# Design review: an antibody Fv against a bacterial HEPN domain-containing protein

The target was a HEPN domain-containing protein from bacteria.

Target sequence: MNRGLDWLGQARRDLAHAEHAARGGHFEWAAFAAHQAAEKAVKGLLLGLGGEGWGQSVLRLLEGLQERLDVPPALLDAARRLDRHHILARYPNGCPAGLPSEYCTERDAVEAIADARAIVEFCERAFPRP

Starting Fv, numbered sequentially along each chain: VH: QVQLVQSGAEVKKPGSSVKVSCKASGGNLKYLIIIWVRQAPGQGLEWMGRISLNKGTTNYAQKFQGRVTITADKSTTTAYMELSSLRSEDTAVYYCARDKLIVNLYYLIDWGQGTLVTVSS VL: DIQMTQSPSTLSASVGDRVTITCRASQSIDNGLAWYQQKPGKAPKLLIYKASSLQSGVPSRFSGSGSGTEFTLTISSLQPDDFATYYCQQGLSSPYTFGQGTKLEIK

Predicted complex (target, then binder):
């Protein structure tokens, strides 16, 4: 129970980091942090339900919940968009300096933050009460 | 910790039906999936089907399609398994369990105590 | 349906022995395998899930390995409490079939 709430708290902190990064013009990091927020929120919900989720795909994690909860189709779409940002932002050794950040726009960051917020809020509403 | 308590043993005649209950308590009950398996005397385990307590959606093993009906009462957190057209081969211990929530995988934890159903003429 | 075949059907061993039970799937189930222990008159108990993950409260002498179609359950040092029947089960696709069981008898 409390471990799921810790993950939701971390999700909220990542969302705040995404907003800060976007205001600083760091749009790729904003999108990455937004993805991290959504991923942690769904994993937090899974822990609250007595389960576990692994992997980094927000979409696959949400799809795994559809048998138990009504997951709005818009959230699945949000997860698909967020998963794309996670892939693009992770170039540990193969990316020229600045290239992915040059192609991540303010619009991408704003959309990613909105998508992540919707998922975080869904997970908070669905989280079981003690 | 989720606990599952099943209804008591039953003796049935061929051709009749049996309905076994499985009441969940404790732990986080909101989004449970309840799974039914059975075990004939001296035999292994056989998957029958499952139900989402929250959504009421079911999935049945093809072998039991048309004979098994799994239902749930969300207000009492109780699942029911009804098996119709009973035959002597249906003599078994019937178990409910909950799924261990691993995304898209079905494993059984917190098993009920089992319900012996004996079908004899 | 995915057929799950265990071997051996019966295994006799002494306290302290290392024992291995195998399970074969008729088609790939990736890591979608669980192992259960069942004692006479009791419901089964989950030991291992996702092929190699130890369920909470299960002694560390139990371990699982394998992927795809071949899996093993190992008890590193057999204890008297381990007398039981063991089942594998695939959790990937309906129906989530079980192996026929392996009865572990302590000499």
């Amino acid at each position: 129970m409390n471990r799921g709430l810790d993950w939701l708290g971390q999700a909220r902190r990542d969302l705040a980091h995404a907003e800060h990064a976007a205001r600083g013009g760091h749009f790729e990091w904003a999108a990455f942090a937004a993805h991290q927020a959504a991923e942690k929120a769904v994993k937090g919900l899974l822990l609250g339900l007595g389960g576990e989720g692994w992997g980094q795909s927000v979409l696959r994690l949400l799809e795994g919940l559809q048998e138990r909860l009504d997951v709005p189709p818009a959230l699945l779409d949000a997860a698909r968009r967020l998963d794309r940002h996670h892939i693009l932002a992770r170039y540990p050794n193969g990316c020229p300096a600045g290239l992915p950040s040059e192609y991540c726009t303010e619009r991408d960051a704003v959309e990613a933050i909105a998508d992540a917020r919707a998922i975080v809020e869904f997970c908070e509403r669905a989280f079981p009460r003690p | 910790q989720v606990q599952l308590v099943q209804s008591g043993a039953e003796v049935k005649k061929p051709g009749s039906s049996v309905k076994v209950s499985c009441k969940a308590s404790g732990g986080n009950l909101k989004y449970l999936i309840i799974i039914w398996v059975r075990q004939a005397p001296g035999q292994g385990l056989e998957w029958m089907g499952r139900i989402s307590l929250n959504k009421g959606t079911t999935n049945y093993a093809q072998k039991f399609q048309g004979r098994v009906t799994i239902t749930a009462d969300k207000s009492t957190t109780t699942a029911y398994m009804e098996l119709s057209s009973l035959r002597s081969e249906d003599t078994a211990v019937y178990y409910c369990a909950r799924d261990k929530l691993i995304v898209n995988l079905y494993y059984l934890i917190d098993w009920g105590q089992g319900t012996l159903v004996t079908v004899s003429s | 349906d995915i057929q799950m075949t265990q071997s051996p059907s019966t295994l006799s061993a002494s306290v302290g022995d290392r024992v291995t039970i195998t399970c074969r799937a008729s088609q790939s189930i990736d890591n979608g395998l669980a192992w259960y222990q069942q004692k006479p008159g009791k419901a089964p108990k989950l030991l291992i899930y996702k092929a190699s993950s130890l369920q909470s409260g299960v002694p560390s002498r139990f371990s699982g390995s394998g992927s795809g179609t071949e899996f093993t359950l190992t008890i590193s040092s057999l204890q008297p409490d381990d007398f039981a029947t063991y089942y594998c089960q695939q959790g990937l696709s309906s129906p989530y079939t079980f192996g026929q069981g392996t009865k572990l008898e302590i000499k």

All structures and outcomes here were predicted computationally, and none was measured in an experiment.

## The CDR-H1 and CDR-L1 edges

The first candidate carried VH Y31V. VH Tyr31 had rested against target residues Leu49, Arg68 and Leu69, with a backbone hydrogen bond to Arg68 (residues without a VH or VL label are the target's). With Y31V in place, predicted binding rose, and this became the running best. Valine touched the same residues without the hydrogen bond. VH Lys30 reached Leu69, VL Asn31 and VL Leu92 reached Trp54, and VL Tyr49 lost its hydrogen bond to Glu52. The smaller side chain may have let the Fv settle differently.

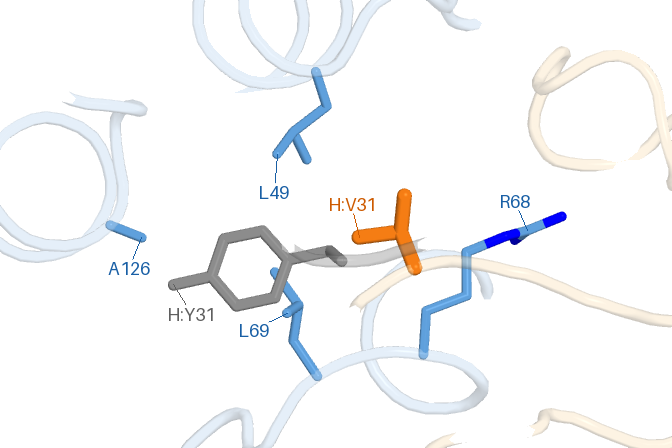
VH Y31V beside Leu49, Arg68 and Leu69, with the old side chain gray, the new one orange and target residues blue. These views use one predicted model apiece and draw its polar contacts as dashes; the text follows the consensus of the predictions, so the two can differ.

VL N31M replaced the asparagine that hydrogen-bonded to Trp54. Under this mutation, modelled affinity held about steady, and the running best stood. Methionine only grazed Trp54, suggesting that the hydrogen bond was worth little.

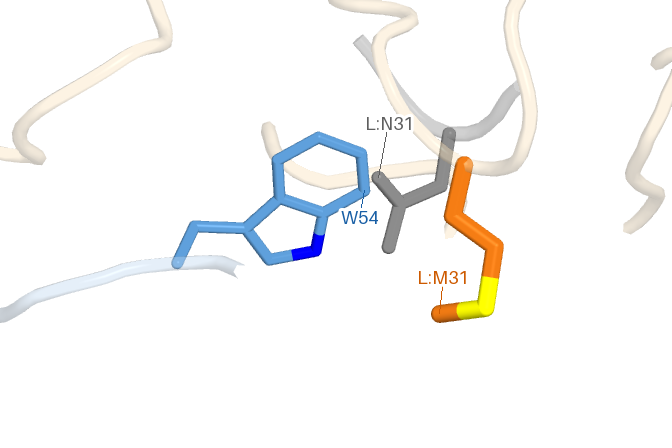
VL N31M beside target Trp54.

## CDR-H3 and CDR-H2 along the target helices

VH L101F changed a leucine that lay against Leu46, Leu49, Gly51 and Arg68 and paired its backbone with that of Glu52. The mutation improved predicted affinity and joined the running best. Phenylalanine kept those contacts and added Gly50, while VH Val31 traded its packing against Leu49 and Leu69 for a backbone bond to Arg68. A flat ring probably covered this leucine and glycine surface more fully.

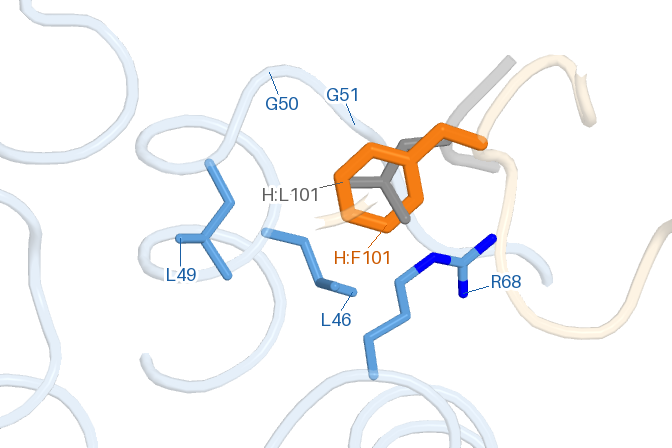
VH L101F among target Leu46, Leu49, Gly50, Gly51 and Arg68.

VH R50L exchanged an arginine that formed a salt bridge with Glu67. It weakened predicted binding and was dropped. Leucine found no lasting contact, so the likely cost was leaving the glutamate without its positive partner.

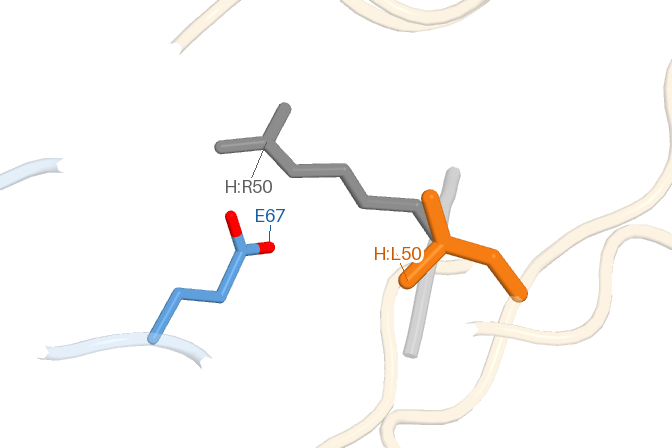
VH R50L beside target Glu67.

VH N104W altered a residue touching Trp54 and Arg60. It seemed to leave computed affinity intact and was not kept. Tryptophan bonded to the Arg60 backbone and lay along Arg60, Glu63 and Gly64, but VH Val103 lost contact with Trp54 and Leu61, and VL Asp30 with Trp54. Gains and losses may have cancelled.

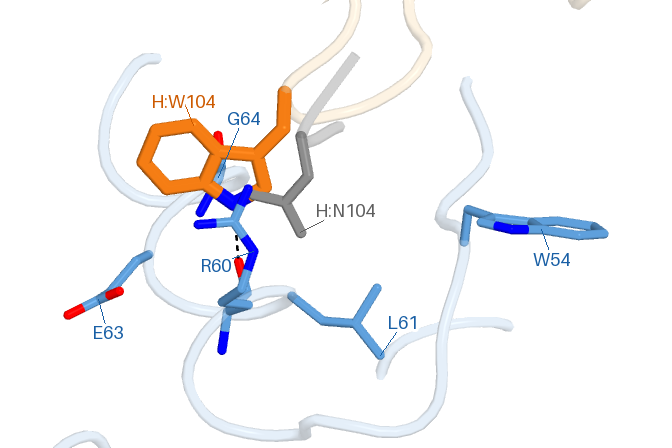
VH N104W near target Trp54, Arg60, Glu63 and Gly64.

VH N59Y replaced an asparagine hydrogen-bonded to Glu67. With it in place, predicted binding stayed roughly level, and the running best was unchanged. Tyrosine leaned against Glu67 instead, apparently an even trade.

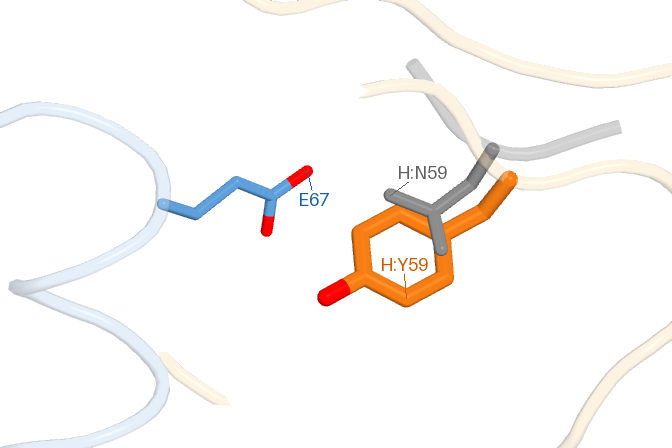
VH N59Y beside target Glu67.

VH S52Y changed a serine that hydrogen-bonded to the Glu67 backbone. Expected affinity went down sharply, and serine stayed. Tyrosine contacted Glu67 and Arg68 and bonded to the Arg68 backbone, while VH Lys55 came away from Gln66, Arg68 and Leu69. The ring probably crowded the place where CDR-H2 met the helix end.

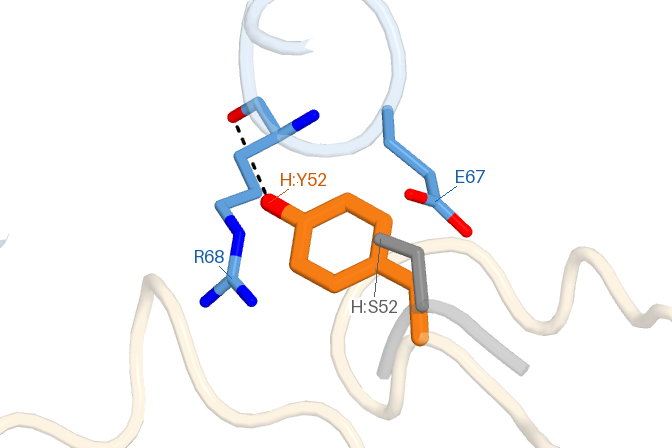
VH S52Y beside target Glu67 and Arg68.

The next candidate was VH F101Y + V103F. VH Phe101 had covered the patch around Leu49; VH Val103 had touched Leu46, Leu61 and Gly64 and made backbone bonds with Glu52 and Trp54. The pair greatly weakened predicted affinity and was discarded. VH Tyr101 lost Gly50, VH Phe103 lost Leu46 and the Trp54 bond, and neighboring contacts with Arg60 and Trp54 disappeared. A hydroxyl on a nonpolar patch, extra bulk against the helices, or both could have been responsible.

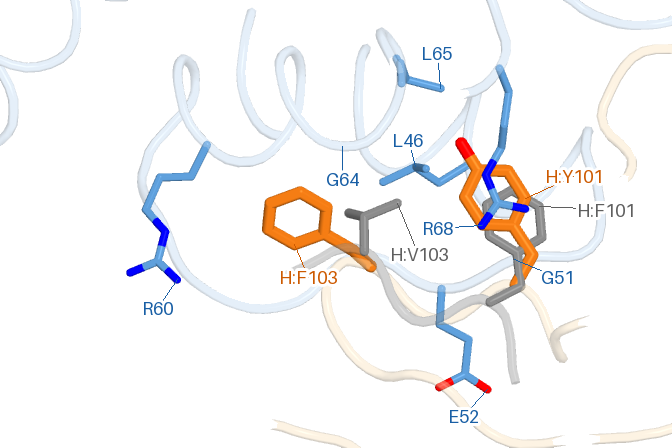
VH F101Y + V103F near target Leu46, Gly51, Glu52, Gly64 and Arg68.

## The helix end around Glu67 and Arg68

VH I33V shortened a side chain that touched Glu67 and Arg68. It left modelled binding essentially unchanged and was not adopted. Valine kept only Arg68, while VH Thr57 picked up Glu67, perhaps compensating.

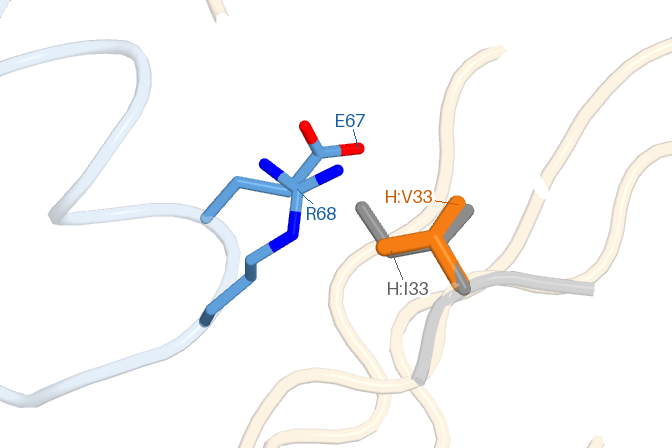
VH I33V beside target Glu67 and Arg68.

VH I33L + K55A changed that same isoleucine and a lysine that had bonded to the Gln66 backbone, touched Arg68 and Leu69, and formed a salt bridge with Asp70. The pair seemed to leave predicted affinity intact, and the running best stood. Leucine preserved the isoleucine's contacts, whereas alanine retained only Arg68. VH Thr57 gained a bond to the Glu67 backbone, and VH Val31 regained Leu49. Either these made up the difference, or the lysine contributed less than its contacts implied.

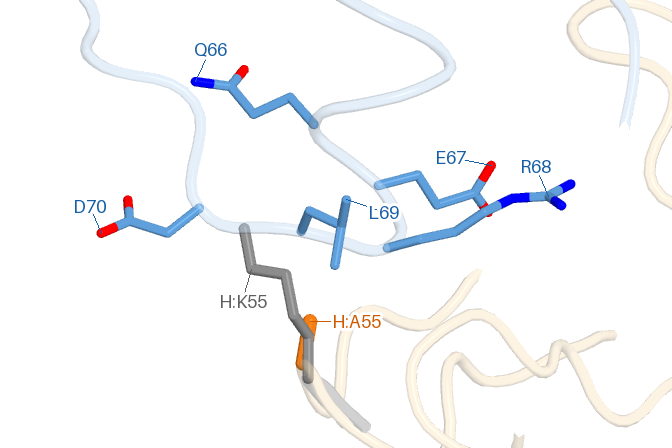
VH K55A beside target Gln66, Arg68, Leu69 and Asp70.

## CDR-H3 packing and the neighboring CDR-H2

VH F101Y + Y106L altered the phenylalanine on the Leu49 patch and a tyrosine hydrogen-bonded to Glu67. With both in place, computed binding fell steeply, and neither was kept. VH Tyr101 lost Leu49, and VH Leu106 made no stable contact. Both candidates containing VH Tyr101 had now fared badly, which cast suspicion on its hydroxyl, although neither isolated it.

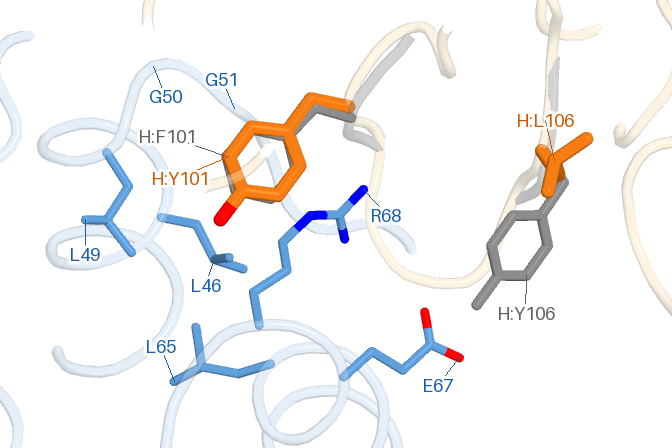
VH F101Y + Y106L near target Leu46, Leu49, Glu67 and Arg68.

VH F101V + V103S changed two residues that shared Leu46 and made backbone bonds with Glu52. Under this pair, predicted affinity went far down, and the running best remained. VH Val101 kept its backbone bond but packed only against Gly51 and Arg68; VH Ser103 touched only Leu61 and lost its backbone bonds. Uncovering the hydrophobic patch was a likely cause, with each mutation's share unknown.

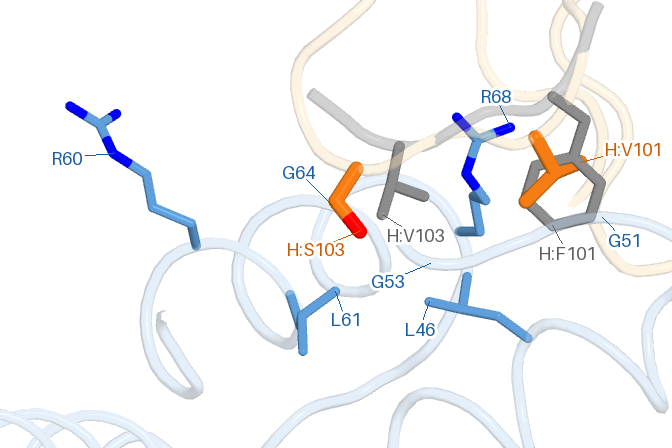
VH F101V + V103S near target Leu46, Gly51, Leu61 and Arg68.

VH S52R replaced the serine bonded to the Glu67 backbone. It severely weakened modelled affinity and was set aside. Arginine bonded to the backbones of Glu67 and Arg68, reached Leu69 and formed a salt bridge with Asp70, while VH Lys55 again lost Gln66, Arg68 and Leu69. Since the alanine candidate had tolerated losing that lysine, crowding seemed the better explanation for both large residues at VH 52.

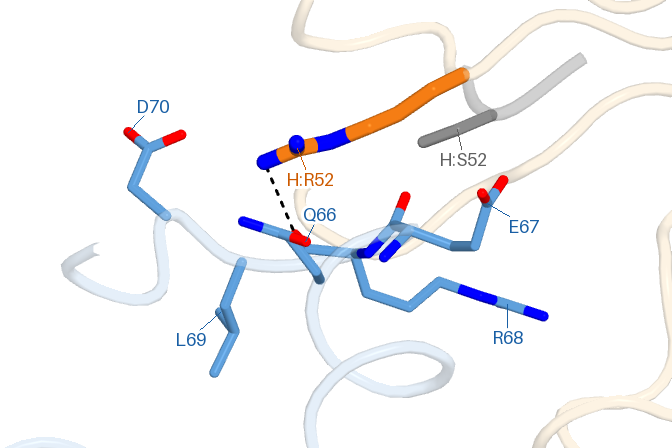
VH S52R beside target Glu67, Arg68, Leu69 and Asp70.

VH L105T + Y106H changed a leucine resting on Trp54 and the tyrosine bonded to Glu67. The pair strengthened predicted binding and entered the running best. Threonine had no persistent contact, and histidine only brushed Glu67. VH Asp99 gained a backbone bond to Arg68 and VH Val31 regained Leu69, while VH Val103 lost Trp54 and Leu61, and VL Asp30 lost Trp54. These contacts did not explain the gain, and neither mutation could be credited alone.

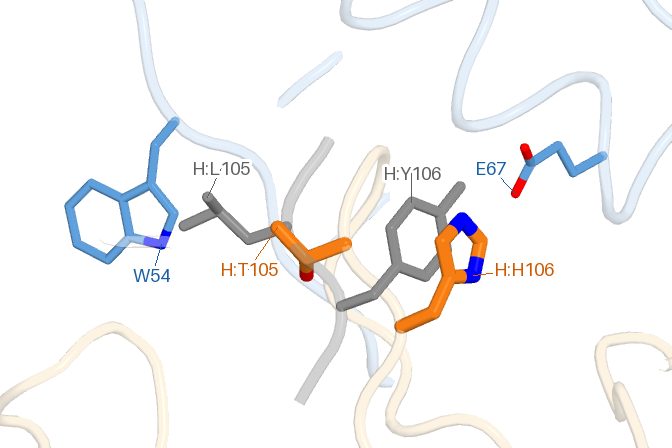
VH L105T + Y106H near target Trp54 and Glu67.

VH F101L restored the original leucine where phenylalanine had covered Leu46, Leu49, Gly50, Gly51 and Arg68. It seemed to diminish predicted affinity greatly, so phenylalanine stayed. Leucine lost Gly50, and contacts from VH Asn28 to Leu49, VH Lys30 to Leu69 and VH Asn104 to Arg60 vanished, although VH Asn54 gained Arg68 and VL Tyr49 gained Glu52. The ring may have helped seat the surrounding loops.

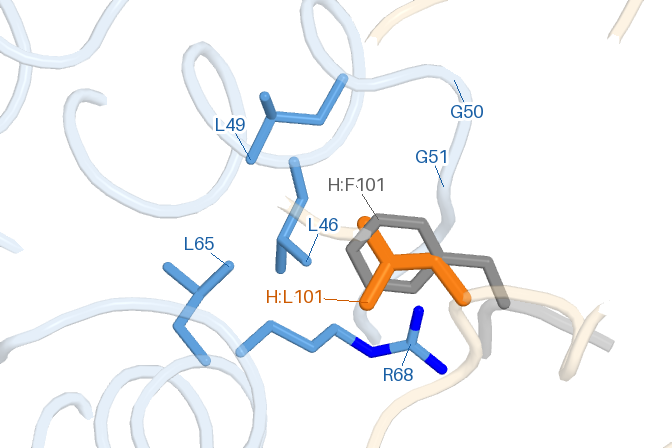
VH F101L among target Leu46, Leu49, Gly50, Gly51 and Arg68.

## The interface as a whole

The best design overall carried VH Y31V + L101F + L105T + Y106H, with VL unchanged. It was predicted to bind far better than the starting Fv, and its interface was modelled with confidence.

Final sequence: VH: QVQLVQSGAEVKKPGSSVKVSCKASGGNLKVLIIIWVRQAPGQGLEWMGRISLNKGTTNYAQKFQGRVTITADKSTTTAYMELSSLRSEDTAVYYCARDKFIVNTHYLIDWGQGTLVTVSS VL: DIQMTQSPSTLSASVGDRVTITCRASQSIDNGLAWYQQKPGKAPKLLIYKASSLQSGVPSRFSGSGSGTEFTLTISSLQPDDFATYYCQQGLSSPYTFGQGTKLEIK

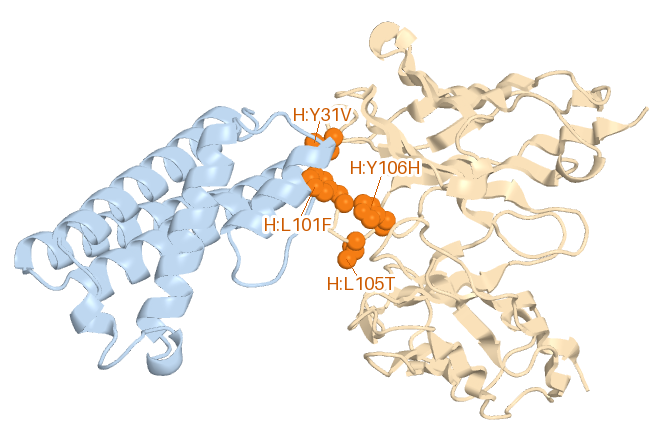
The final complex, with the target pale blue, the binder pale orange and the side chains that differ from the start as orange spheres.

The predictions favored a hydrophobic CDR-H3 over Leu46, Leu49 and the adjoining glycines: phenylalanine at VH 101 and, on evidence from paired mutations only, a compact valine at VH 103, both backbone-bonded to Glu52. At the helix end, they favored arginine at VH 50 for Glu67, a small hydrogen-bonding serine at VH 52, and valine over tyrosine at VH 31. Threonine and histidine at VH 105 and 106 were preferred as a pair. Salt bridges from VH Asp99 to Arg68 and VL Lys50 to Glu52 persisted but were never varied.

VH 33, 55, 59 and 104 and VL 31 tolerated the mutations tried, without predicted gain. The predictions argued against bulk at VH 52, an uncharged leucine at VH 50 and a smaller side chain at VH 101, and less certainly against tyrosine there.